# Design review of a nanobody against a DUF3768 protein

The target is a DUF3768 domain-containing protein from Alphaproteobacteria: MGDDNSAAIARLNDAARTTLSDCRVVMTQGVADLGNVGEVFEKVCSYTDFNERNDPYGEHDFGSFEFAGQLVFWKFDYFDVDLLMHSPDASDPAVTCRVLTVMLAEEY

The starting binder is a 118-residue nanobody (VHH): QWQLVESGGGLVQAGGSLRLSCTASGFTDRIILIGWYRQTAGNEREWVAFITRAGDTFYADSVKGRFTISRDNAKNTVYLQMNSLKPEDTAVYYCAAYVSTNSNELHWGQGTPVTVSS

Here is the predicted structure of the unmutated complex.
């Protein structure tokens, strides 16, 4: 059971990940070099494999999947709106710049 | 009913420039990613560039610094400005869009051929 703040964060993360909007999206060169970048983002946008082991706080802020023989990670980080420090409140989009990074597991 | 219509392809000498356009119609407010692939004879399609709804841009290493993707949301049009063209840029260029629907598949245009002569 996550608290109300965790559930609010999960809703914001899910909305941003499934639409690639209301966030900045970063993709590493290692992921770009896999070739089928559209399919990589398709798997990111459609990801639903959250459970108590891989998402213990219920924030929906990290996931992984296999693609082209590689393990791909995606994750959110929360910055203040000027990208200088951590967000003061990740559940409040007015003070948060949400960054979604897609990378190879070996690049993490 | 989805349509992606490319234009702007043609013949250009090496070192020259072309601008490709892709106009989307249908459920355009649901486009998550839109961009370009290219294909040469006998090879698989190669990703070139994508732009997100928020304006974040991504490029294949082979085109970084030479190609620029941009969008005009009022016209539902995405542009690929191709500068410093090389003969190896010769390909059929395909517009591709990922759309938030019940189907999580890329949608493709018909392609626009680009030939760069040396």
């Amino acid at each position: 059971m996550g608290d109300d703040n965790s559930a609010a964060i999960a809703r914001l993360n899910d909305a941003a990940r499934t639409t690639l909007s209301d966030c900045r999206v970063v993709m590493t060169q290692g992921v770009a070099d896999l070739g089928n970048v559209g399919e990589v983002f398709e798997k990111v946008c459609s990801y639903t494999d959250f459970n108590e082991r891989n998402d213990p706080y219920g924030e929906h802020d990290f996931g992984s999947f296999e693609f082209a023989g590689q393990l791909v990670f995606w994750k959110f980080d929360y910055f203040d709106v000027d990208l200088l420090m951590h967000s003061p409140d990740a559940s409040d989009p007015a003070v948060t710049c949400r960054v979604l990074t897609v990378m190879l597991a070996e690049e993490y | 009913q989805w349509q992606l219509v490319e234009s702007g392809g043609g013949l250009v000498q090496a070192g020259g420039s072309l601008r490709l356009s892709c106009t989307a119609s249908g459920f355009t407010d649901r486009i998550i990613l839109i961009g370009w692939y290219r294909q040469t004879a006998g090879n698989e399609r190669e990703w070139v560039a994508f732009i997100t709804r928020a304006g974040d841009t991504f490029y294949a290493d082979s085109v970084k610094g030479r190609f620029t993707i941009s969008r005009d949301n009022a016209k539902n049009t995405v542009y690929l400005q191709m500068n410093s063209l090389k003969p190896e840029d010769t390909a059929v260029y395909y517009c591709a869009a990922y759309v938030s629907t019940n189907s999580n598949e890329l949608h493709w245009g018909q392609g626009t051929p680009v030939t760069v002569s040396s």

The site combines a target strand, R24 to M27, with helical and loop residues around T18 to C23 and Q29 to S46. It mixes hydrophobic side chains such as L20, V25 and F41 with charged ones such as R24, D33 and E42. Numbering is sequential along each chain and follows no antibody scheme.

All structures and effects on binding are computed estimates, presumably reasonable but not measured. Each variant is made from the incumbent, the best design so far. The first incumbent is the starting nanobody, which cannot be placed reliably on the target.

1. According to the prediction, F58->Y + N104->S makes the binder worse at holding the target. The mutations add a hydroxyl in CDR2 and shorten a polar side chain in CDR3. Neither design has a dependable pose, so contacts cannot explain the decline.

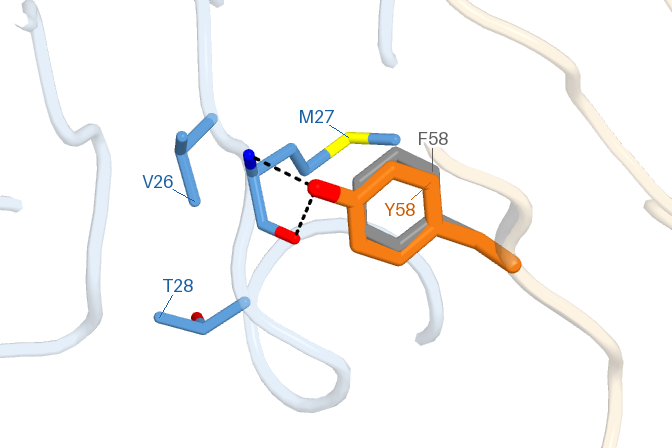
F58->Y near target V26, M27 and T28, with the old binder laid onto the new pose, the old side chain gray, the new one orange and target residues blue. In every panel, a dashed line is a polar contact in that particular model; some don't hold up in repeat predictions, and the text doesn't count them.

2. T52->H likely makes the nanobody a looser binder than the incumbent. A bulkier ring replaces a small CDR2 side chain, but the placement remains uncertain and offers no structural reason.

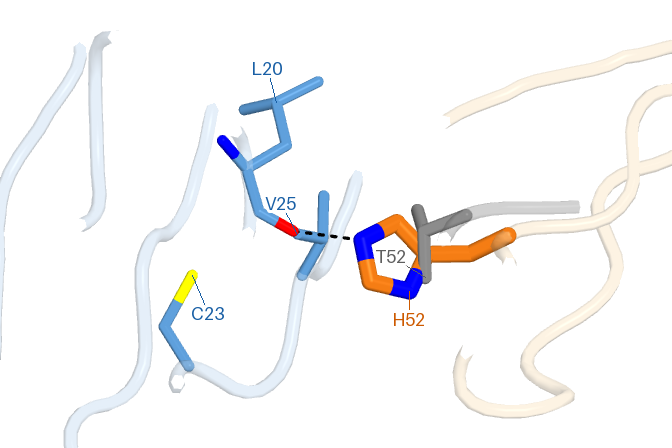
T52->H with target L20, C23 and V25.

3. Swapping in N104->V is expected to give a much stronger binder. A credible pose appears, with this CDR3 valine against target E42. Valine may suit the aliphatic stem of the glutamate better than asparagine does, or it may settle the loop. The variant becomes the incumbent.

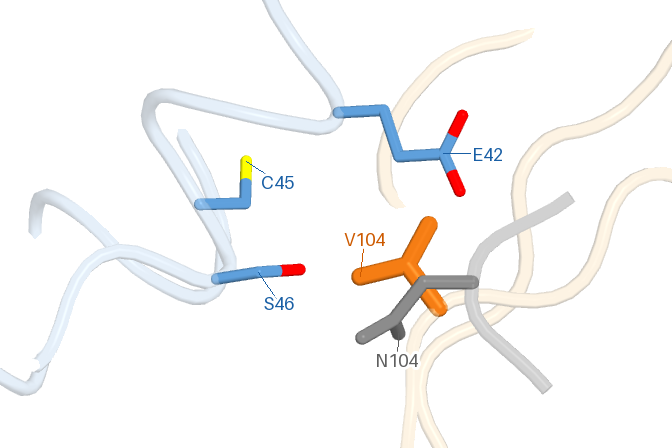
N104->V with target E42, C45 and S46.

4. The D56->T variant is predicted to perform worse than the incumbent. In CDR2, D56 rests on target V25 and hydrogen-bonds to its backbone. Threonine keeps the packing but loses the bond, probably because its hydroxyl cannot reach where the carboxylate does.

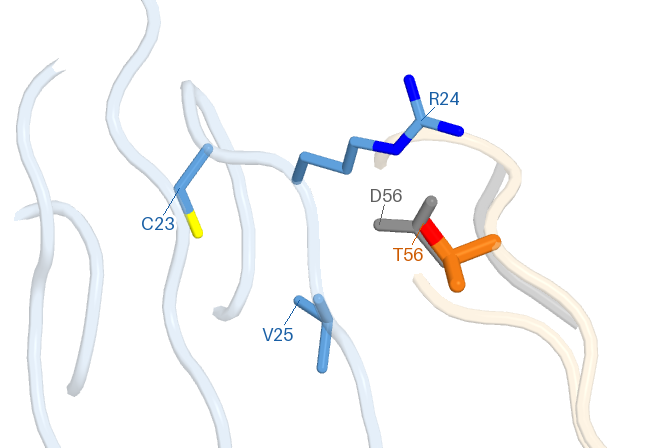
D56->T with target C23, R24 and V25.

5. With I32->Y, predicted binding goes down sharply. The CDR1 isoleucine lies against target T19 and C45, and tyrosine keeps both while adding L20. The contacts alone do not explain the loss, though the ring may be too large to sit comfortably here.

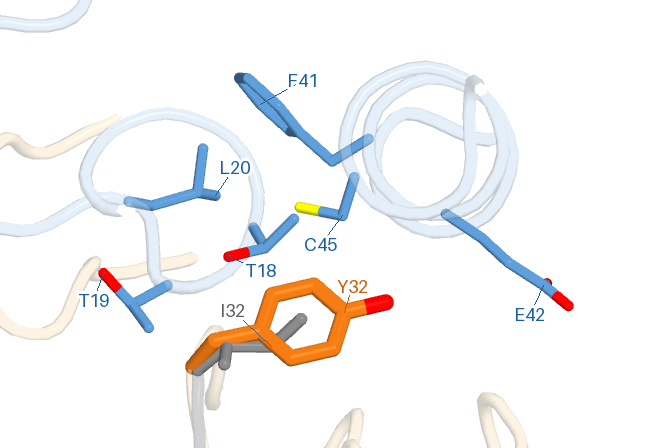
I32->Y among target T19, L20, F41 and C45.

6. After F50->Y, the modelled interface is far less stable. F50 in CDR2 lies on target G38, whereas the tyrosine variant has no reliable placement. Glycine lets a ring come close to the helix backbone, which may leave neither room nor a partner for an added hydroxyl.

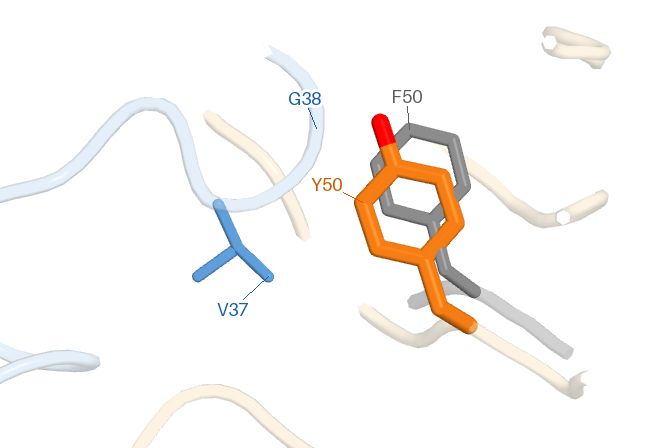
F50->Y with target V37 and G38.

7. According to the prediction, Y98->R + V104->N makes the binder much worse at holding the target. In CDR3, position 98 trades target G38 for C45, and both mutated positions still touch target E42. Elsewhere, binder L33 gains target L20, binder F50 gains target V37, and binder Y37 hydrogen-bonds to the target G38 backbone. These gains do not account for a decline. Undoing the valine from variant 3 is a likely cause, but the arginine may contribute.

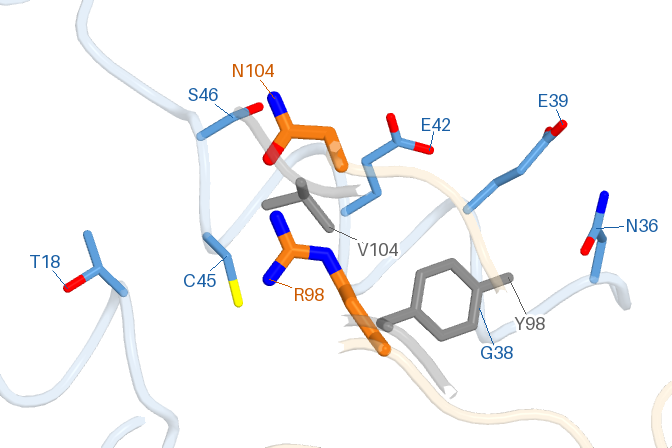
Y98->R + V104->N with target G38, E42, C45 and S46.

8. I32->H + F58->M likely gives a far looser binder. In the incumbent, I32 meets target T19 and C45, and the binder's F58 ring covers target V25, M27 and F41. The variant cannot be placed with confidence. Added polarity at 32, loss of the ring at 58, or both could be responsible.

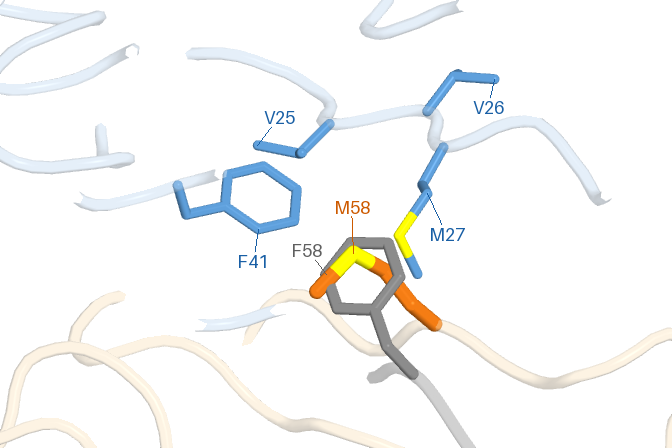
F58->M with target V25, V26, M27 and F41.

9. Swapping in L106->W is expected to give a stronger binder. The CDR3 leucine has no consistent partner, while tryptophan lies on target G38 and hydrogen-bonds to E42. An indole plausibly suits this spot by offering a flat face to the glycine and an NH to the carboxylate. Nearby, binder I32 moves from target C45 to L20, binder Y98 moves from target G38 to C45, binder F50 gains target V37, and binder V104 leaves target E42. This is the new incumbent, carrying V104 and W106.

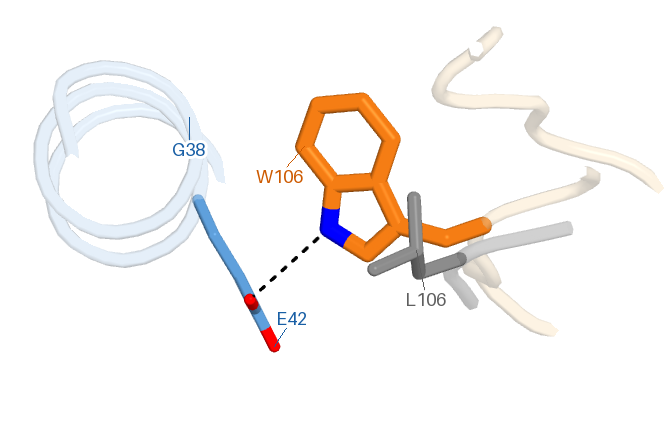
L106->W with target G38 and E42.

10. The L33->P + F50->L variant is predicted to perform far worse than the incumbent. Beforehand, L33 in CDR1 touches target L20 and F41, and binder F50 touches target V37 and G38. Afterwards, no trustworthy pose remains. Proline could distort the backbone and leucine covers less surface than a ring, but this variant cannot separate the two effects.

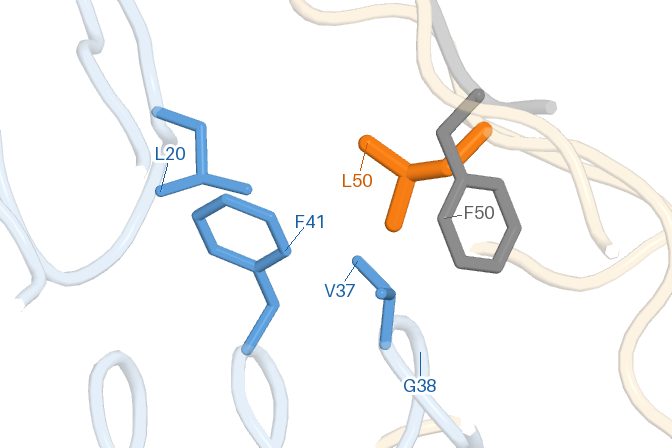
F50->L with target L20, V37, G38 and F41.

11. With D56->L, computed binding drops steeply. In this incumbent, D56 sits against target R24 and V25, forming a salt bridge with the first and a hydrogen bond to the backbone of the second. Leucine can make neither bond, and the pose becomes uncertain. Together with variant 4, this suggests that the carboxylate is what matters.

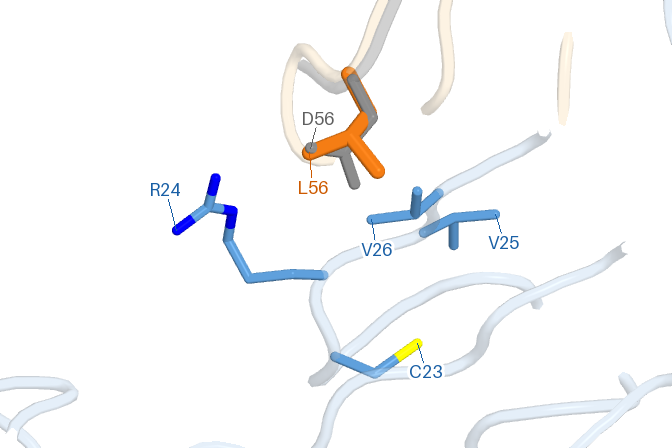
D56->L near target R24, V25 and V26, with the variant laid onto the earlier design's pose.

12. After T52->E, the modelled interface is much less stable. Binder T52 leans on target L20, and the glutamate variant finds no convincing placement. A long, charged side chain probably fits poorly beside that leucine. Histidine also fares worse in variant 2, consistent with a preference for something small.

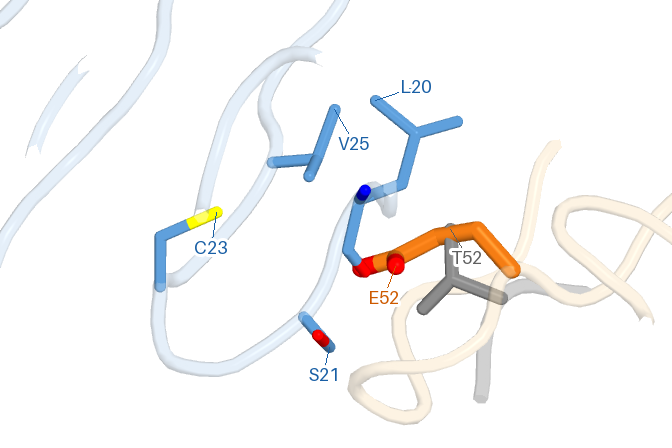
T52->E near target L20, S21, C23 and V25, with the variant laid onto the earlier design's pose.

13. According to the prediction, Y59->F makes the binder no better or worse at holding the target. Either ring at this CDR2 position only grazes target A32, so the hydroxyl appears to contribute little. The incumbent keeps Y59.

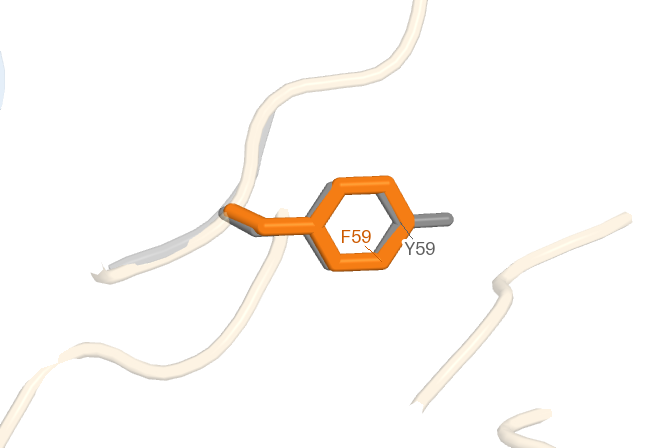
Y59->F, with no target residue close enough to be drawn.

14. F58->Y likely makes the nanobody a far looser binder. Phenylalanine spans a hydrophobic patch of target V25, V26, M27 and F41, and with tyrosine the pose is no longer dependable. Burying a hydroxyl there is probably costly, which may also contribute to the result of variant 1.

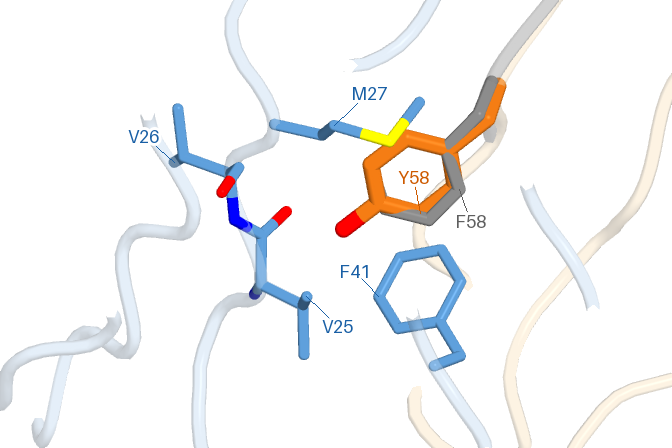
F58->Y near target V25, V26, M27 and F41, with the variant laid onto the earlier design's pose.

15. Swapping in F50->L is expected to leave an about equally good binder. Leucine holds target V37 but gives up G38, and binder F58 loses target V26. Position 50 thus seems to accept a smaller nonpolar residue, which points to proline as the main problem in variant 10. The incumbent keeps F50.

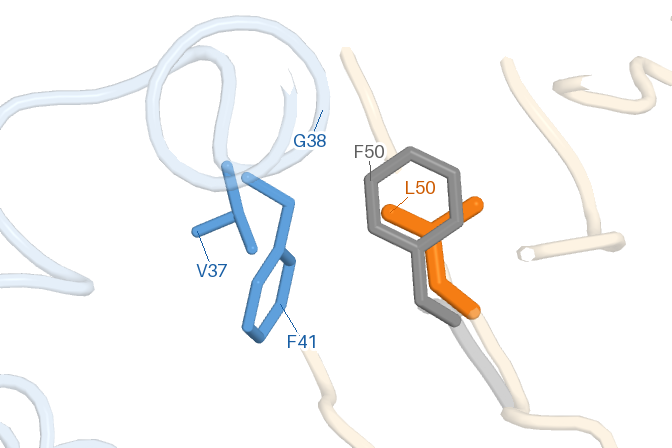
F50->L with target V37, G38 and F41.

16. The L33->F variant is predicted to perform worse than the incumbent. Phenylalanine retains the leucine's contacts with target L20 and F41 and also reaches G38. No lost contact explains the result, but the larger ring may crowd an already filled space.

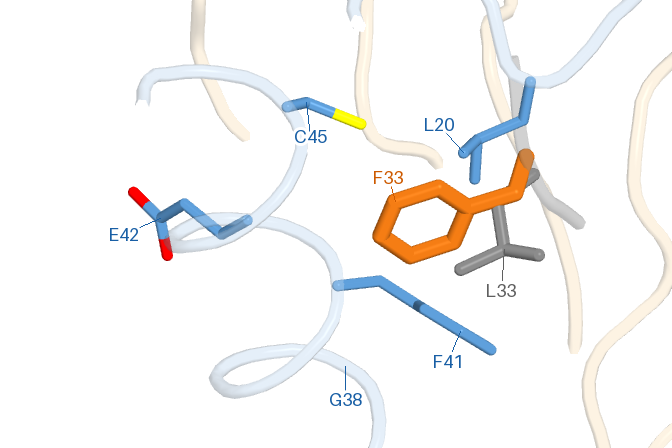
L33->F among target L20, G38, F41 and E42.

17. With I32->S + F58->L, predicted binding falls a long way. Serine stays against target T19 and L20 and hydrogen-bonds to the backbone of T18 and T19, while binder A54 gains a backbone-to-backbone bond with target L20. Leucine at 58 keeps target M27 and F41 but loses V25 and V26. The new bonds apparently cannot offset the smaller hydrophobic surface, though neither mutation is tested alone.

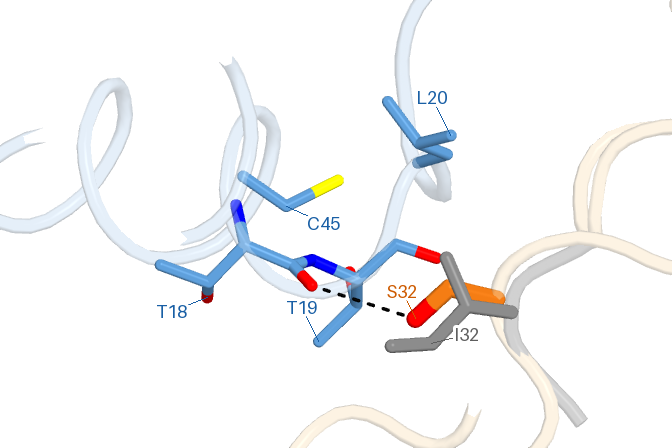
I32->S with target T18, T19, L20 and C45.

18. After Y98->L + S100->R, the modelled interface is more stable. In CDR3, S100 has no lasting contact, whereas arginine lies along target T18 and hydrogen-bonds to the backbone of T18 and C45. Leucine at 98 keeps target E42 and releases C45, which binder I32 regains. Framework W47 shifts from target A32 to N36, and binder F50 loses target V37. The arginine's reach is a plausible source of the gain, but the smaller residue at 98 may matter too. Both mutations are kept.

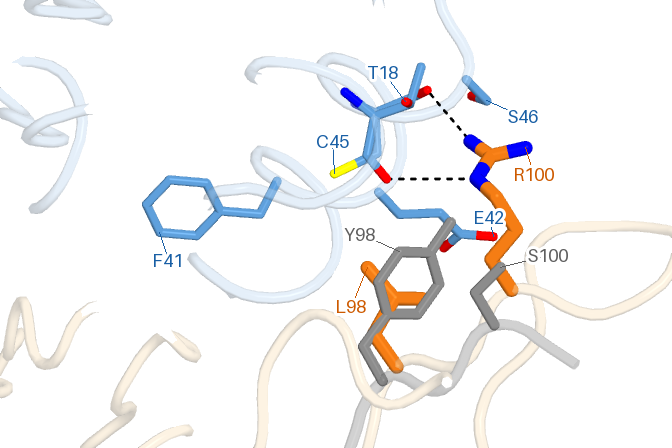
Y98->L + S100->R with target T18, F41, E42 and C45.

The best design overall is variant 18, which carries Y98->L + S100->R + N104->V + L106->W. It has a confidently modelled interface and is predicted to bind far better than the start.

Its sequence is: QWQLVESGGGLVQAGGSLRLSCTASGFTDRIILIGWYRQTAGNEREWVAFITRAGDTFYADSVKGRFTISRDNAKNTVYLQMNSLKPEDTAVYYCAALVRTNSVEWHWGQGTPVTVSS

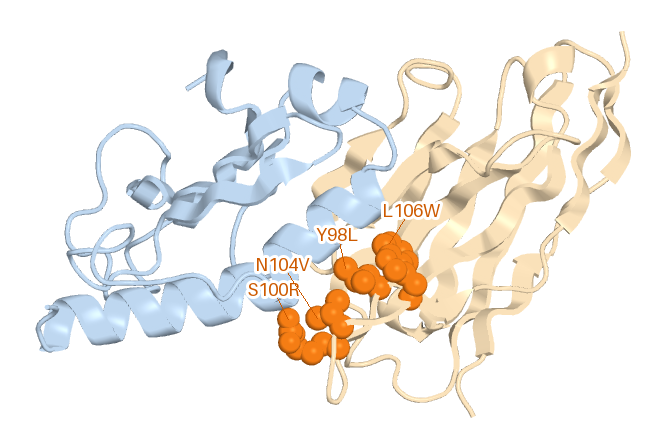
The whole final complex, with the target pale blue, the binder pale orange and the side chains that differ from the start as orange spheres.

The predictions favor a closely fitted hydrophobic center with polar anchors around it. On the binder, that means phenylalanine at 58 over target V25, M27 and F41, medium-sized aliphatic residues at 32 and 33, and phenylalanine or leucine at 50. A small threonine at 52 suits target L20, and aspartate at 56 supplies the bond to the target strand's backbone.

In CDR3, they favor tryptophan at 106 against target G38 and E42, and leucine at 98 paired with arginine at 100. Valine at 104 brings a large predicted gain, although its direct contact does not persist. The framework also takes part, with Y37 and W47 around target N36, and D61 and K64 bonding to target Q29. No variant tests these residues, or the like-charge approach of binder D61 to target D33.

The predictions argue against tyrosine at binder positions 50 and 58, aromatic bulk at 32 and 33, larger polar residues at 52, loss of the carboxylate at 56, and probably proline at 33. Extra contacts alone are a poor guide on this surface, since several variants gain them and are still expected to bind less well.